User: The target is an SCP2 sterol-binding domain-containing protein from Chloroflexota.

Target sequence: MVERFDPEKVAGIDAAIQFDLSGDGGGMYWLRIAPSGVQTGEGSVDSPKMTLKASADDFATMIGGGLNPMQAFMTGKIKIQGDTGLALKLMPMING

Starting nanobody, numbered sequentially along the chain: QWQLVESGGGLVQAGGSLRLSCTASGFTSPILITGWYRQTAGNEREWVAFIDSLGSTSYADSVKGRFTISRDNAKNTVYLQMNSLKPEDTAVYYCAARADLDNPRTHWGQGTPVTVSS

Here is the predicted structure of the unmutated complex.
């Protein structure tokens, strides 16, 4: 995920993002995008700008290019809580 | 309450063009993603094209280069320009929209039939 970020498109983003992945291989993960760089880790963050919820399998398929992010949102395979504008801004970066 | 109203369907010869419209009204939240599905008899609805509120678009491989999705925010209307139509594009075309990414409910129009004759 970190390798797919375009510096132009992430410029000006300063946000913590929570991932809540269900099923085998799931768990809580976070991503922090800041002017200083991008960091990731396990567990929960306080007051994330947005939370992405999905099954771990669906998330992995999407990151691997086997599931279109817009279709995933339209079918409910991915749910977003919080700042939906940030979610839409990040979605093209997943599809590469 | 909310409505999605499709228009622009009809009968057209192969090689021709049609423009479908989907006008939204009555939504309590801004629509985040709008797009088109299509369905032939005896088959599941298949994804065609989507556009989000930031203007980003996605297309199914079978329509890339022939179909263009666009949006007029002032009219709450999404258009699907369908060029170089083929008989296999014959289907009922459904407008679909998501106004809330936390709730997995997709809002559907009633559909507009498109027939492409050879």
């Amino acid at each position: 995920m970190v390798e797919r970020f375009d510096p132009e498109k992430v410029a000006g983003i300063d946000a913590a993002i929570q991932f809540d992945l269900s099923g085998d291989g799931g768990g809580m993960y976070w991503l922090r995008i800041a002017p200083s760089g991008v960091q990731t880790g396990e567990g929960s963050v306080d007051s994330p700008k947005m939370t992405l919820k999905a099954s771990a399998d669906d998330f992995a398929t999407m990151i691997g290019g086997g599931l279109n992010p817009m279709q995933a949102f339209m079918t409910g395979k991915i749910k977003i809580q919080g700042d939906t504008g940030l979610a839409l801004k990040l979605m093209p970066m997943i599809n590469g | 309450q909310w409505q999605l109203v499709e228009s622009g369907g009809g009968l057209v010869q192969a090689g021709g063009s049609l423009r479908l419209s989907c006008t939204a009204s009555g939504f309590t939240s801004p629509i985040l993603i709008t797009g088109w599905y299509r369905q032939t008899a005896g088959n599941e609805r298949e994804w065609v094209a989507f556009i989000d509120s930031l203007g980003s678009t996605s297309y199914a491989d079978s329509v890339k280069g022939r179909f263009t999705i666009s949006r007029d925010n002032a009219k709450n209307t999404v258009y699907l320009q369908m060029n170089s139509l083929k008989p296999e594009d014959t289907a009922v075309y459904y407008c679909a929209a998501r106004a809330d990414l936390d709730n997995p409910r997709t809002h559907w129009g009633q559909g507009t039939p498109v027939t492409v004759s050879s």

All structures and binding outcomes here are computed predictions, not assay measurements.

Would Ile33Leu/Asp102Glu strengthen the binder's grip on the target?

Model: Yes, it strengthens predicted binding. In CDR1, Ile33 rests against target Phe73 and Met74, while leucine, which branches farther from the backbone, meets Met70 and Met74. In CDR3, Glu102 keeps the aspartate's hydrogen bonds to target Gln81 and the Ile80 backbone. The binder's framework Tyr37 also gains contact with target Gln71 and Met74, hydrogen-bonding to Gln71. This candidate cannot separate the two edits, and both enter the parent sequence.

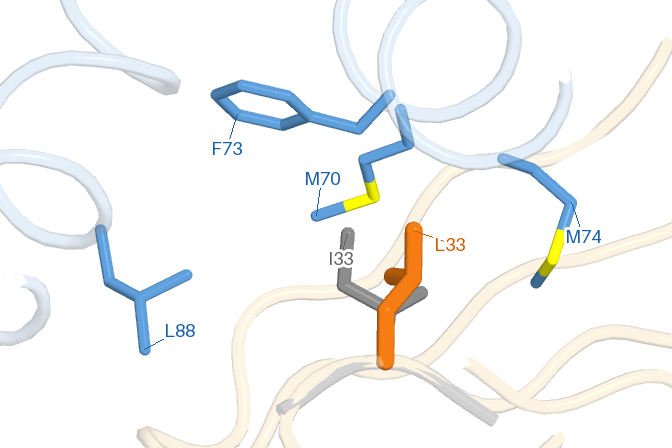
Ile33Leu beside target Met70, Phe73, Met74 and Leu88, with the old side chain gray, the new one orange and target residues blue. Each close-up shows one of several predicted models, with close polar atoms joined by dashes; only those that persist from model to model count as bonds in the text.

User: What's the binding verdict on Ala97Thr?

Model: Favorable: stronger predicted binding. Threonine adds a hydroxyl and a methyl group to this CDR3 position, but like alanine it only grazes target Met74, so the contacts don't explain the gain. The edit is kept.

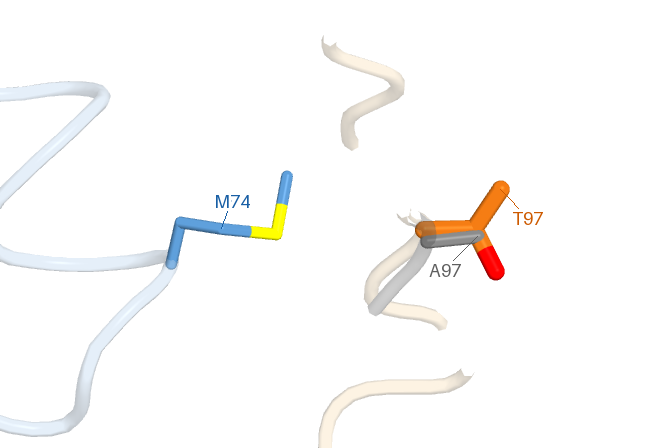
Ala97Thr near target Met74.

User: Does Leu33Phe/Phe50Tyr leave binding intact?

Model: No, it severely impairs predicted binding. In the parent sequence, Leu33 and CDR2's Phe50 both lean on target Met70 and Met74, and Phe50 also meets Gln71. The candidate has no reliable placement on the target, so its contacts are unknown. Enlarging both side chains may crowd the patch they share. Neither edit is kept.

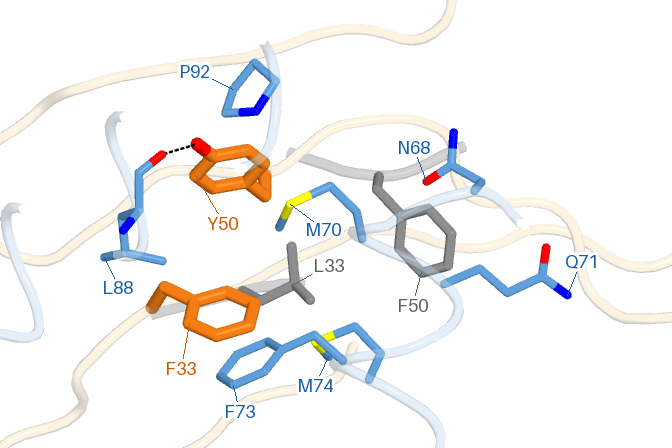
Leu33Phe/Phe50Tyr with target residues including Met70, Gln71, Phe73 and Met74.

User: Is Leu54Met favorable or unfavorable for binding?

Model: Unfavorable, by prediction. Leu54 in CDR2 lies against Leu88 and Lys89 on a target helix, while methionine retains only Leu88. A branched side chain may fit this surface better than a flexible, unbranched one. Leu54 stays.

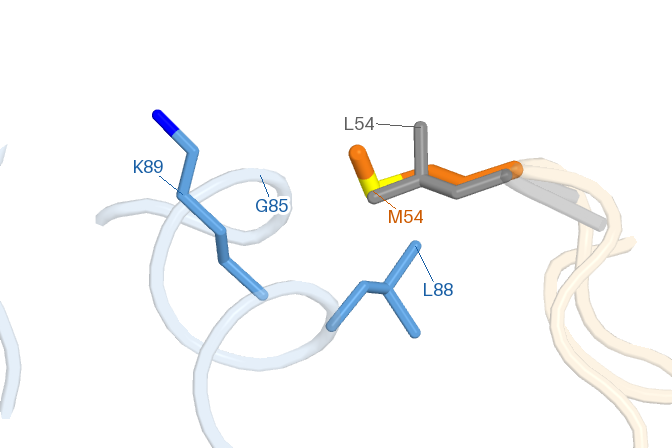
Leu54Met beside target Gly85, Leu88 and Lys89.

User: After Leu33Tyr, does binding go down?

Model: Yes, predicted binding drops sharply. Leucine fits against target Met70 and Met74, but with tyrosine no trustworthy bound arrangement emerges. Since this edit comes alone, it suggests that a large ring with a polar tip is a poor match for this hydrophobic spot. The parent sequence is unchanged.

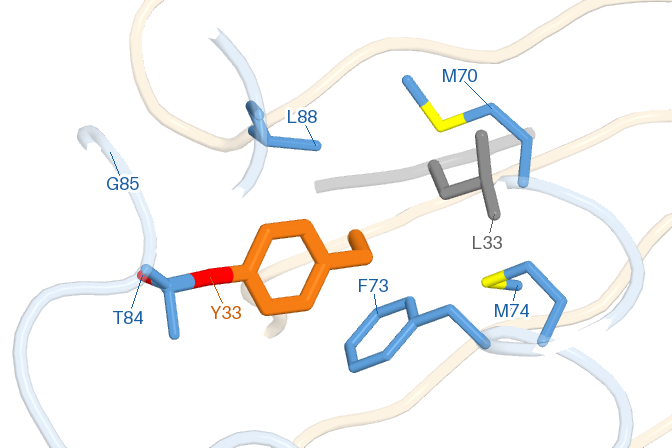
Leu33Tyr with target residues including Met70, Phe73, Met74 and Leu88.

User: Any binding penalty from Leu33Ile?

Model: Yes, a large predicted penalty. Isoleucine keeps leucine's contacts with target Met70 and Met74 and even adds Phe73, which binder Leu32 and Arg98 now touch too. However, binder Tyr37 loses its hold on target Gln71 and Met74, and the hydrogen bond to Gln71 passes to binder Trp47.

This reversal isolates leucine's benefit. Branching next to the backbone may seat the binder differently, at a cost the added contacts don't repay. Leu33 remains.

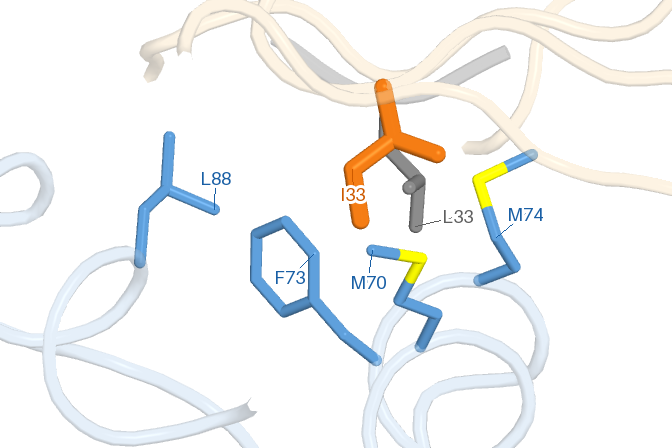
Leu33Ile beside target Met70, Phe73, Met74 and Leu88.

User: Would Phe50Ser/Thr97Asn strengthen the grip?

Model: No, the modelled grip is far weaker, and the binder cannot be placed with confidence. Serine removes the ring that covers target Met70, Gln71 and Met74, while asparagine replaces a threonine that only brushes Met74. Losing that hydrophobic cover is a plausible cause, though the two effects aren't separated. Both edits are dropped.

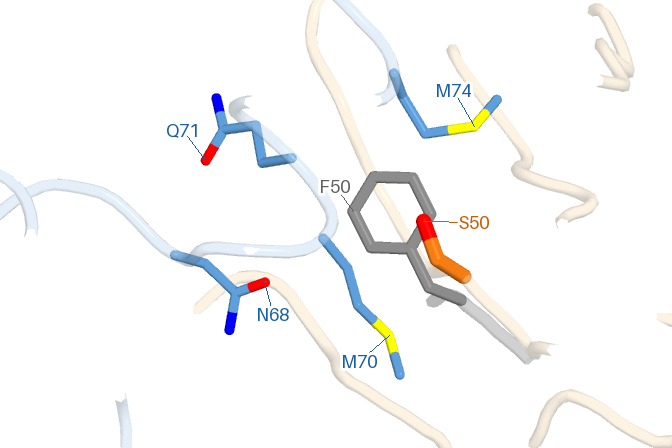
Phe50Ser beside target Asn68, Met70, Gln71 and Met74.

User: What's the verdict on Leu54Tyr/Arg98Ser?

Model: Unfavorable: much weaker predicted binding, with no dependable complex to inspect. In the parent sequence, CDR3's Arg98 hydrogen-bonds to the backbone of target Phe73 and lies along Met74. Serine is probably too short for that role, and tyrosine may be too bulky where Leu54 meets target Leu88 and Lys89. Either edit could be responsible, and neither is carried forward.

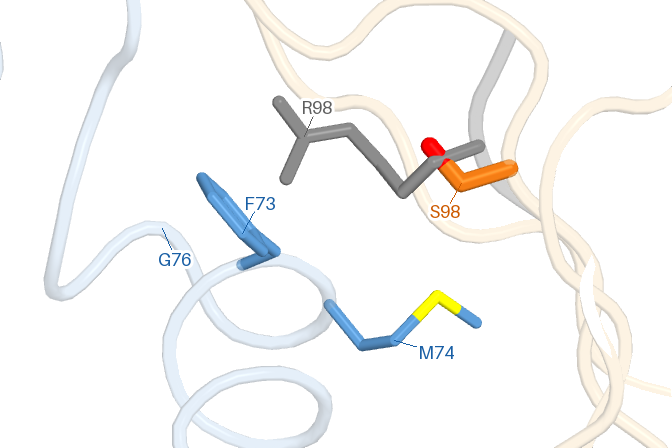
Arg98Ser beside target Phe73, Met74 and Gly76.

User: Does Leu101Ile/Thr106Val leave binding intact?

Model: Yes, and it is predicted to improve it. Both edits lie in CDR3. Ile101 keeps leucine's contacts with target Phe73 and Ile80 and adds Ala87. Val106 stays against target Met74 but lacks the hydroxyl that bonded to its backbone.

Binder residues 101 and 102 both lose their backbone hydrogen bonds to target Ile80, and Glu102 trades its bond to target Gln81 for one to the Gly82 backbone. Binder Arg98 gains packing against target Phe73, while binder Ala96 leaves Met74. A better hydrophobic fit may outweigh the lost bonds, though neither edit can take sole credit. Both join the parent sequence.

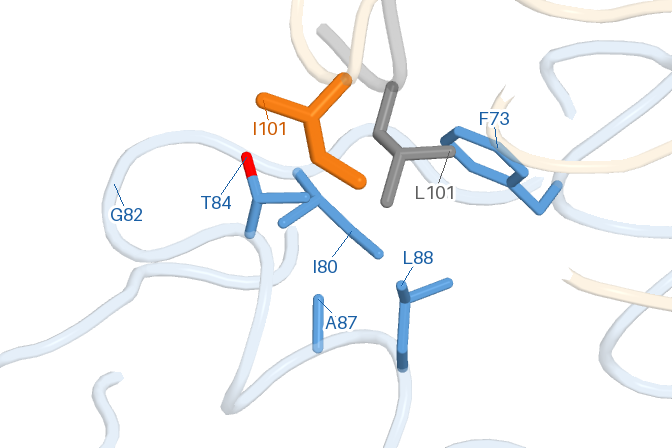
Leu101Ile with target residues including Phe73, Ile80, Thr84 and Ala87.

User: Any binding penalty from Leu33Trp/Val106Gln?

Model: Yes, a heavy one is predicted, and the bound geometry becomes uncertain. Leu33 and Val106 both offer compact, nonpolar surfaces to target Met74, with Leu33 also meeting Met70. Tryptophan adds bulk and glutamine adds length and polarity. The result fits the other aromatic edits at binder position 33, but glutamine may contribute. Both are discarded.

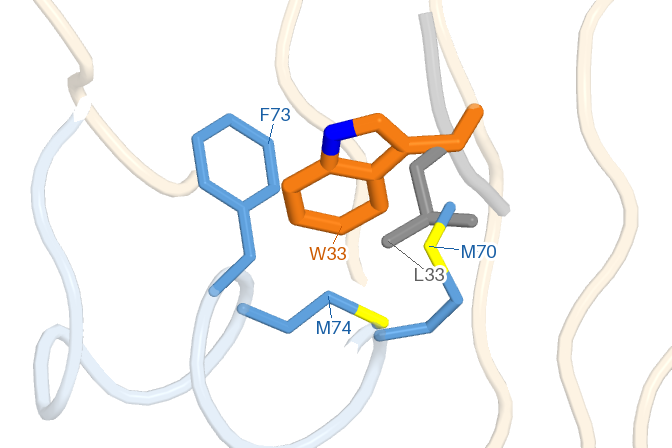
Leu33Trp beside target Met70, Phe73 and Met74.

User: After Phe50Trp/Ser53Leu, does binding go down?

Model: Yes, computed binding falls steeply, leaving no credible docked structure. Tryptophan may overfill the space Phe50 occupies against target Met70, Gln71 and Met74. Alternatively, leucine may intrude where CDR2's small Ser53 just skims target Leu88. The parent sequence stands.

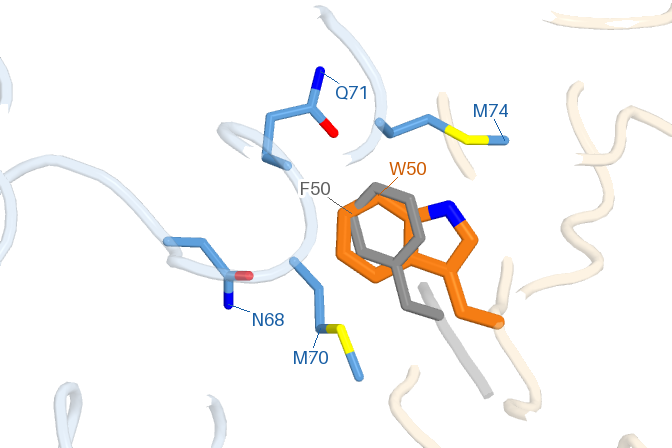
Phe50Trp beside target Asn68, Met70, Gln71 and Met74.

User: Is there a penalty from Leu33Ile/Ile101Leu?

Model: Yes, a large one in predicted binding. Binder position 33 exchanges target Met70 for Phe73 while keeping Met74. Position 101 exchanges target Ala87 for the more polar Thr84 while keeping Phe73 and Ile80. The hydrogen bond to target Gln71 again moves from binder Tyr37 to Trp47. Leu33Ile is already costly alone, so the share due to Ile101Leu is unclear. Neither is kept.

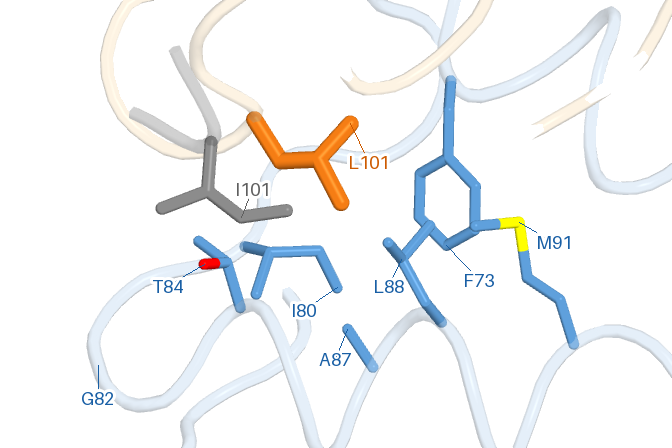
Ile101Leu with target residues including Phe73, Ile80, Thr84 and Ala87.

User: Would Ser53Ala strengthen the grip?

Model: No, predicted binding stays roughly where it was. Both side chains make only glancing contact with target Leu88, which suggests the serine hydroxyl contributes little. The parent sequence retains Ser53.

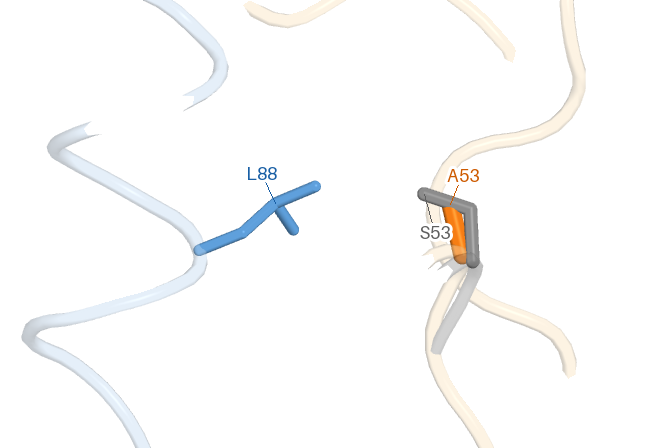
Ser53Ala near target Leu88.

User: What's the binding verdict on Ala99Leu?

Model: Favorable: binding is expected to be stronger. Neither residue at this CDR3 position touches the target consistently. The change appears in CDR1, where Leu32 leaves target Thr84 for the more hydrophobic Phe73 and Leu88. The larger side chain may therefore act indirectly, by adjusting how the binder's loops sit together. Leu99 joins the parent sequence.

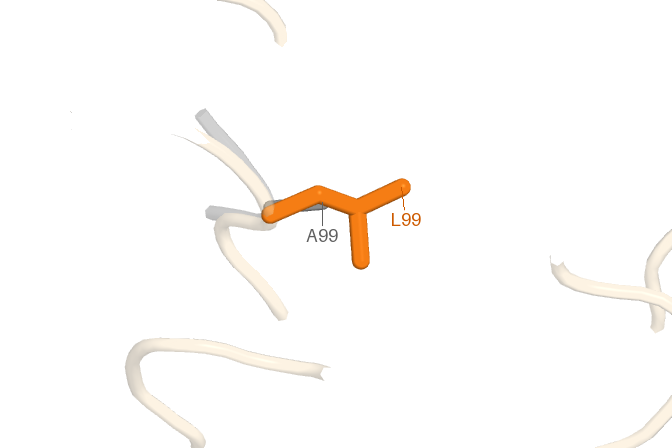
Ala99Leu, with no target residue close enough to be drawn.

User: Does Phe50Tyr/Thr97Ser leave binding intact?

Model: No, it impairs predicted binding. Tyr50 covers target Met70, Gln71 and Met74 as phenylalanine does, and Ser97, like threonine, scarcely reaches Met74. Yet binder Tyr37 loses target Gln71, and binder Trp47 takes over the hydrogen bond. Either the added hydroxyl or the missing methyl could shift the fit. Both edits are dropped.

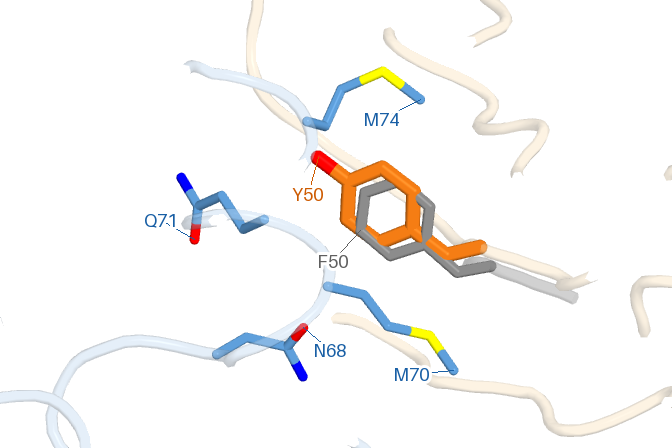
Phe50Tyr beside target Asn68, Met70, Gln71 and Met74.

User: Is Thr97Ala/Ile101Leu favorable or unfavorable?

Model: Strongly unfavorable for predicted binding. Ala97 loses the faint contact with target Met74. Leu101 regains the backbone hydrogen bond to target Ile80 but meets Thr84 in place of Ala87. Binder Leu32 also slips from target Phe73 and Leu88 back to Thr84.

Binder Tyr37 loses its hydrogen bond to target Gln71, although it gains Met74 and binder Ser58 gains Met70. Both edits undo parts of earlier gains, and their effects cannot be separated here. The parent sequence stays as it is.

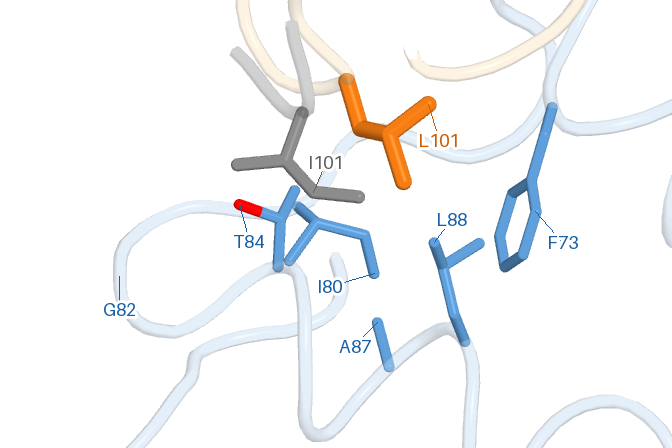
Ile101Leu beside target Phe73, Ile80, Gly82, Thr84, Ala87 and Leu88.

User: Which design comes out best overall?

Model: The one carrying Ile33Leu/Ala97Thr/Ala99Leu/Leu101Ile/Asp102Glu/Thr106Val. Its predicted binding is far better than the starting nanobody's, and its interface is modelled with confidence.

Final sequence: QWQLVESGGGLVQAGGSLRLSCTASGFTSPILLTGWYRQTAGNEREWVAFIDSLGSTSYADSVKGRFTISRDNAKNTVYLQMNSLKPEDTAVYYCATRLDIENPRVHWGQGTPVTVSS

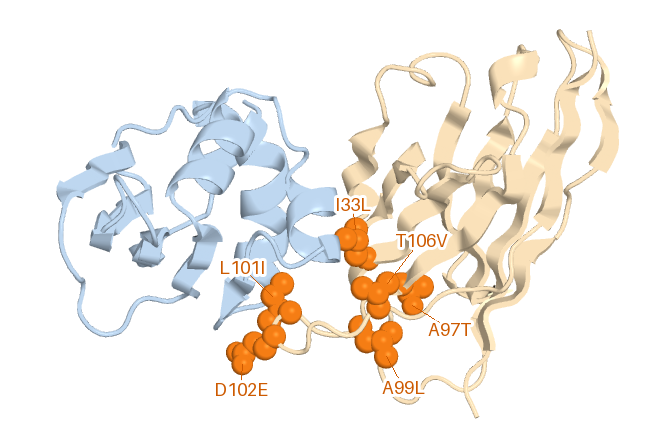
The final complex, with the target pale blue, the binder pale orange and side chains that differ from the start as orange spheres.

User: What does this target want from a binder?

Model: The predictions favor closely fitted hydrophobic cover over target Met70, Phe73 and Met74. On the binder, that means leucine at 33 and phenylalanine at 50, supported by Val106 and by Arg98, which reaches the target backbone. Binder Leu32 and Leu54 extend the cover to target Leu88, and Ile101 to target Ile80 and Ala87, although position 101 is never edited alone. Thr97 and Leu99 help with little or no direct contact.

At the polar edge, binder Ser58 hydrogen-bonds to target Asn68, Glu102 to the target Gly82 backbone, and Tyr37 to target Gln71. Every candidate seen to lose that Tyr37 bond fares worse.

The predictions disfavor isoleucine or tyrosine at binder position 33 and methionine at 54. Paired edits also caution, less conclusively, against other aromatic rings at 33, replacing Phe50, shortening Arg98 or returning to leucine at 101. Side-chain shape appears to matter more here than added bulk or extra hydrogen bonds.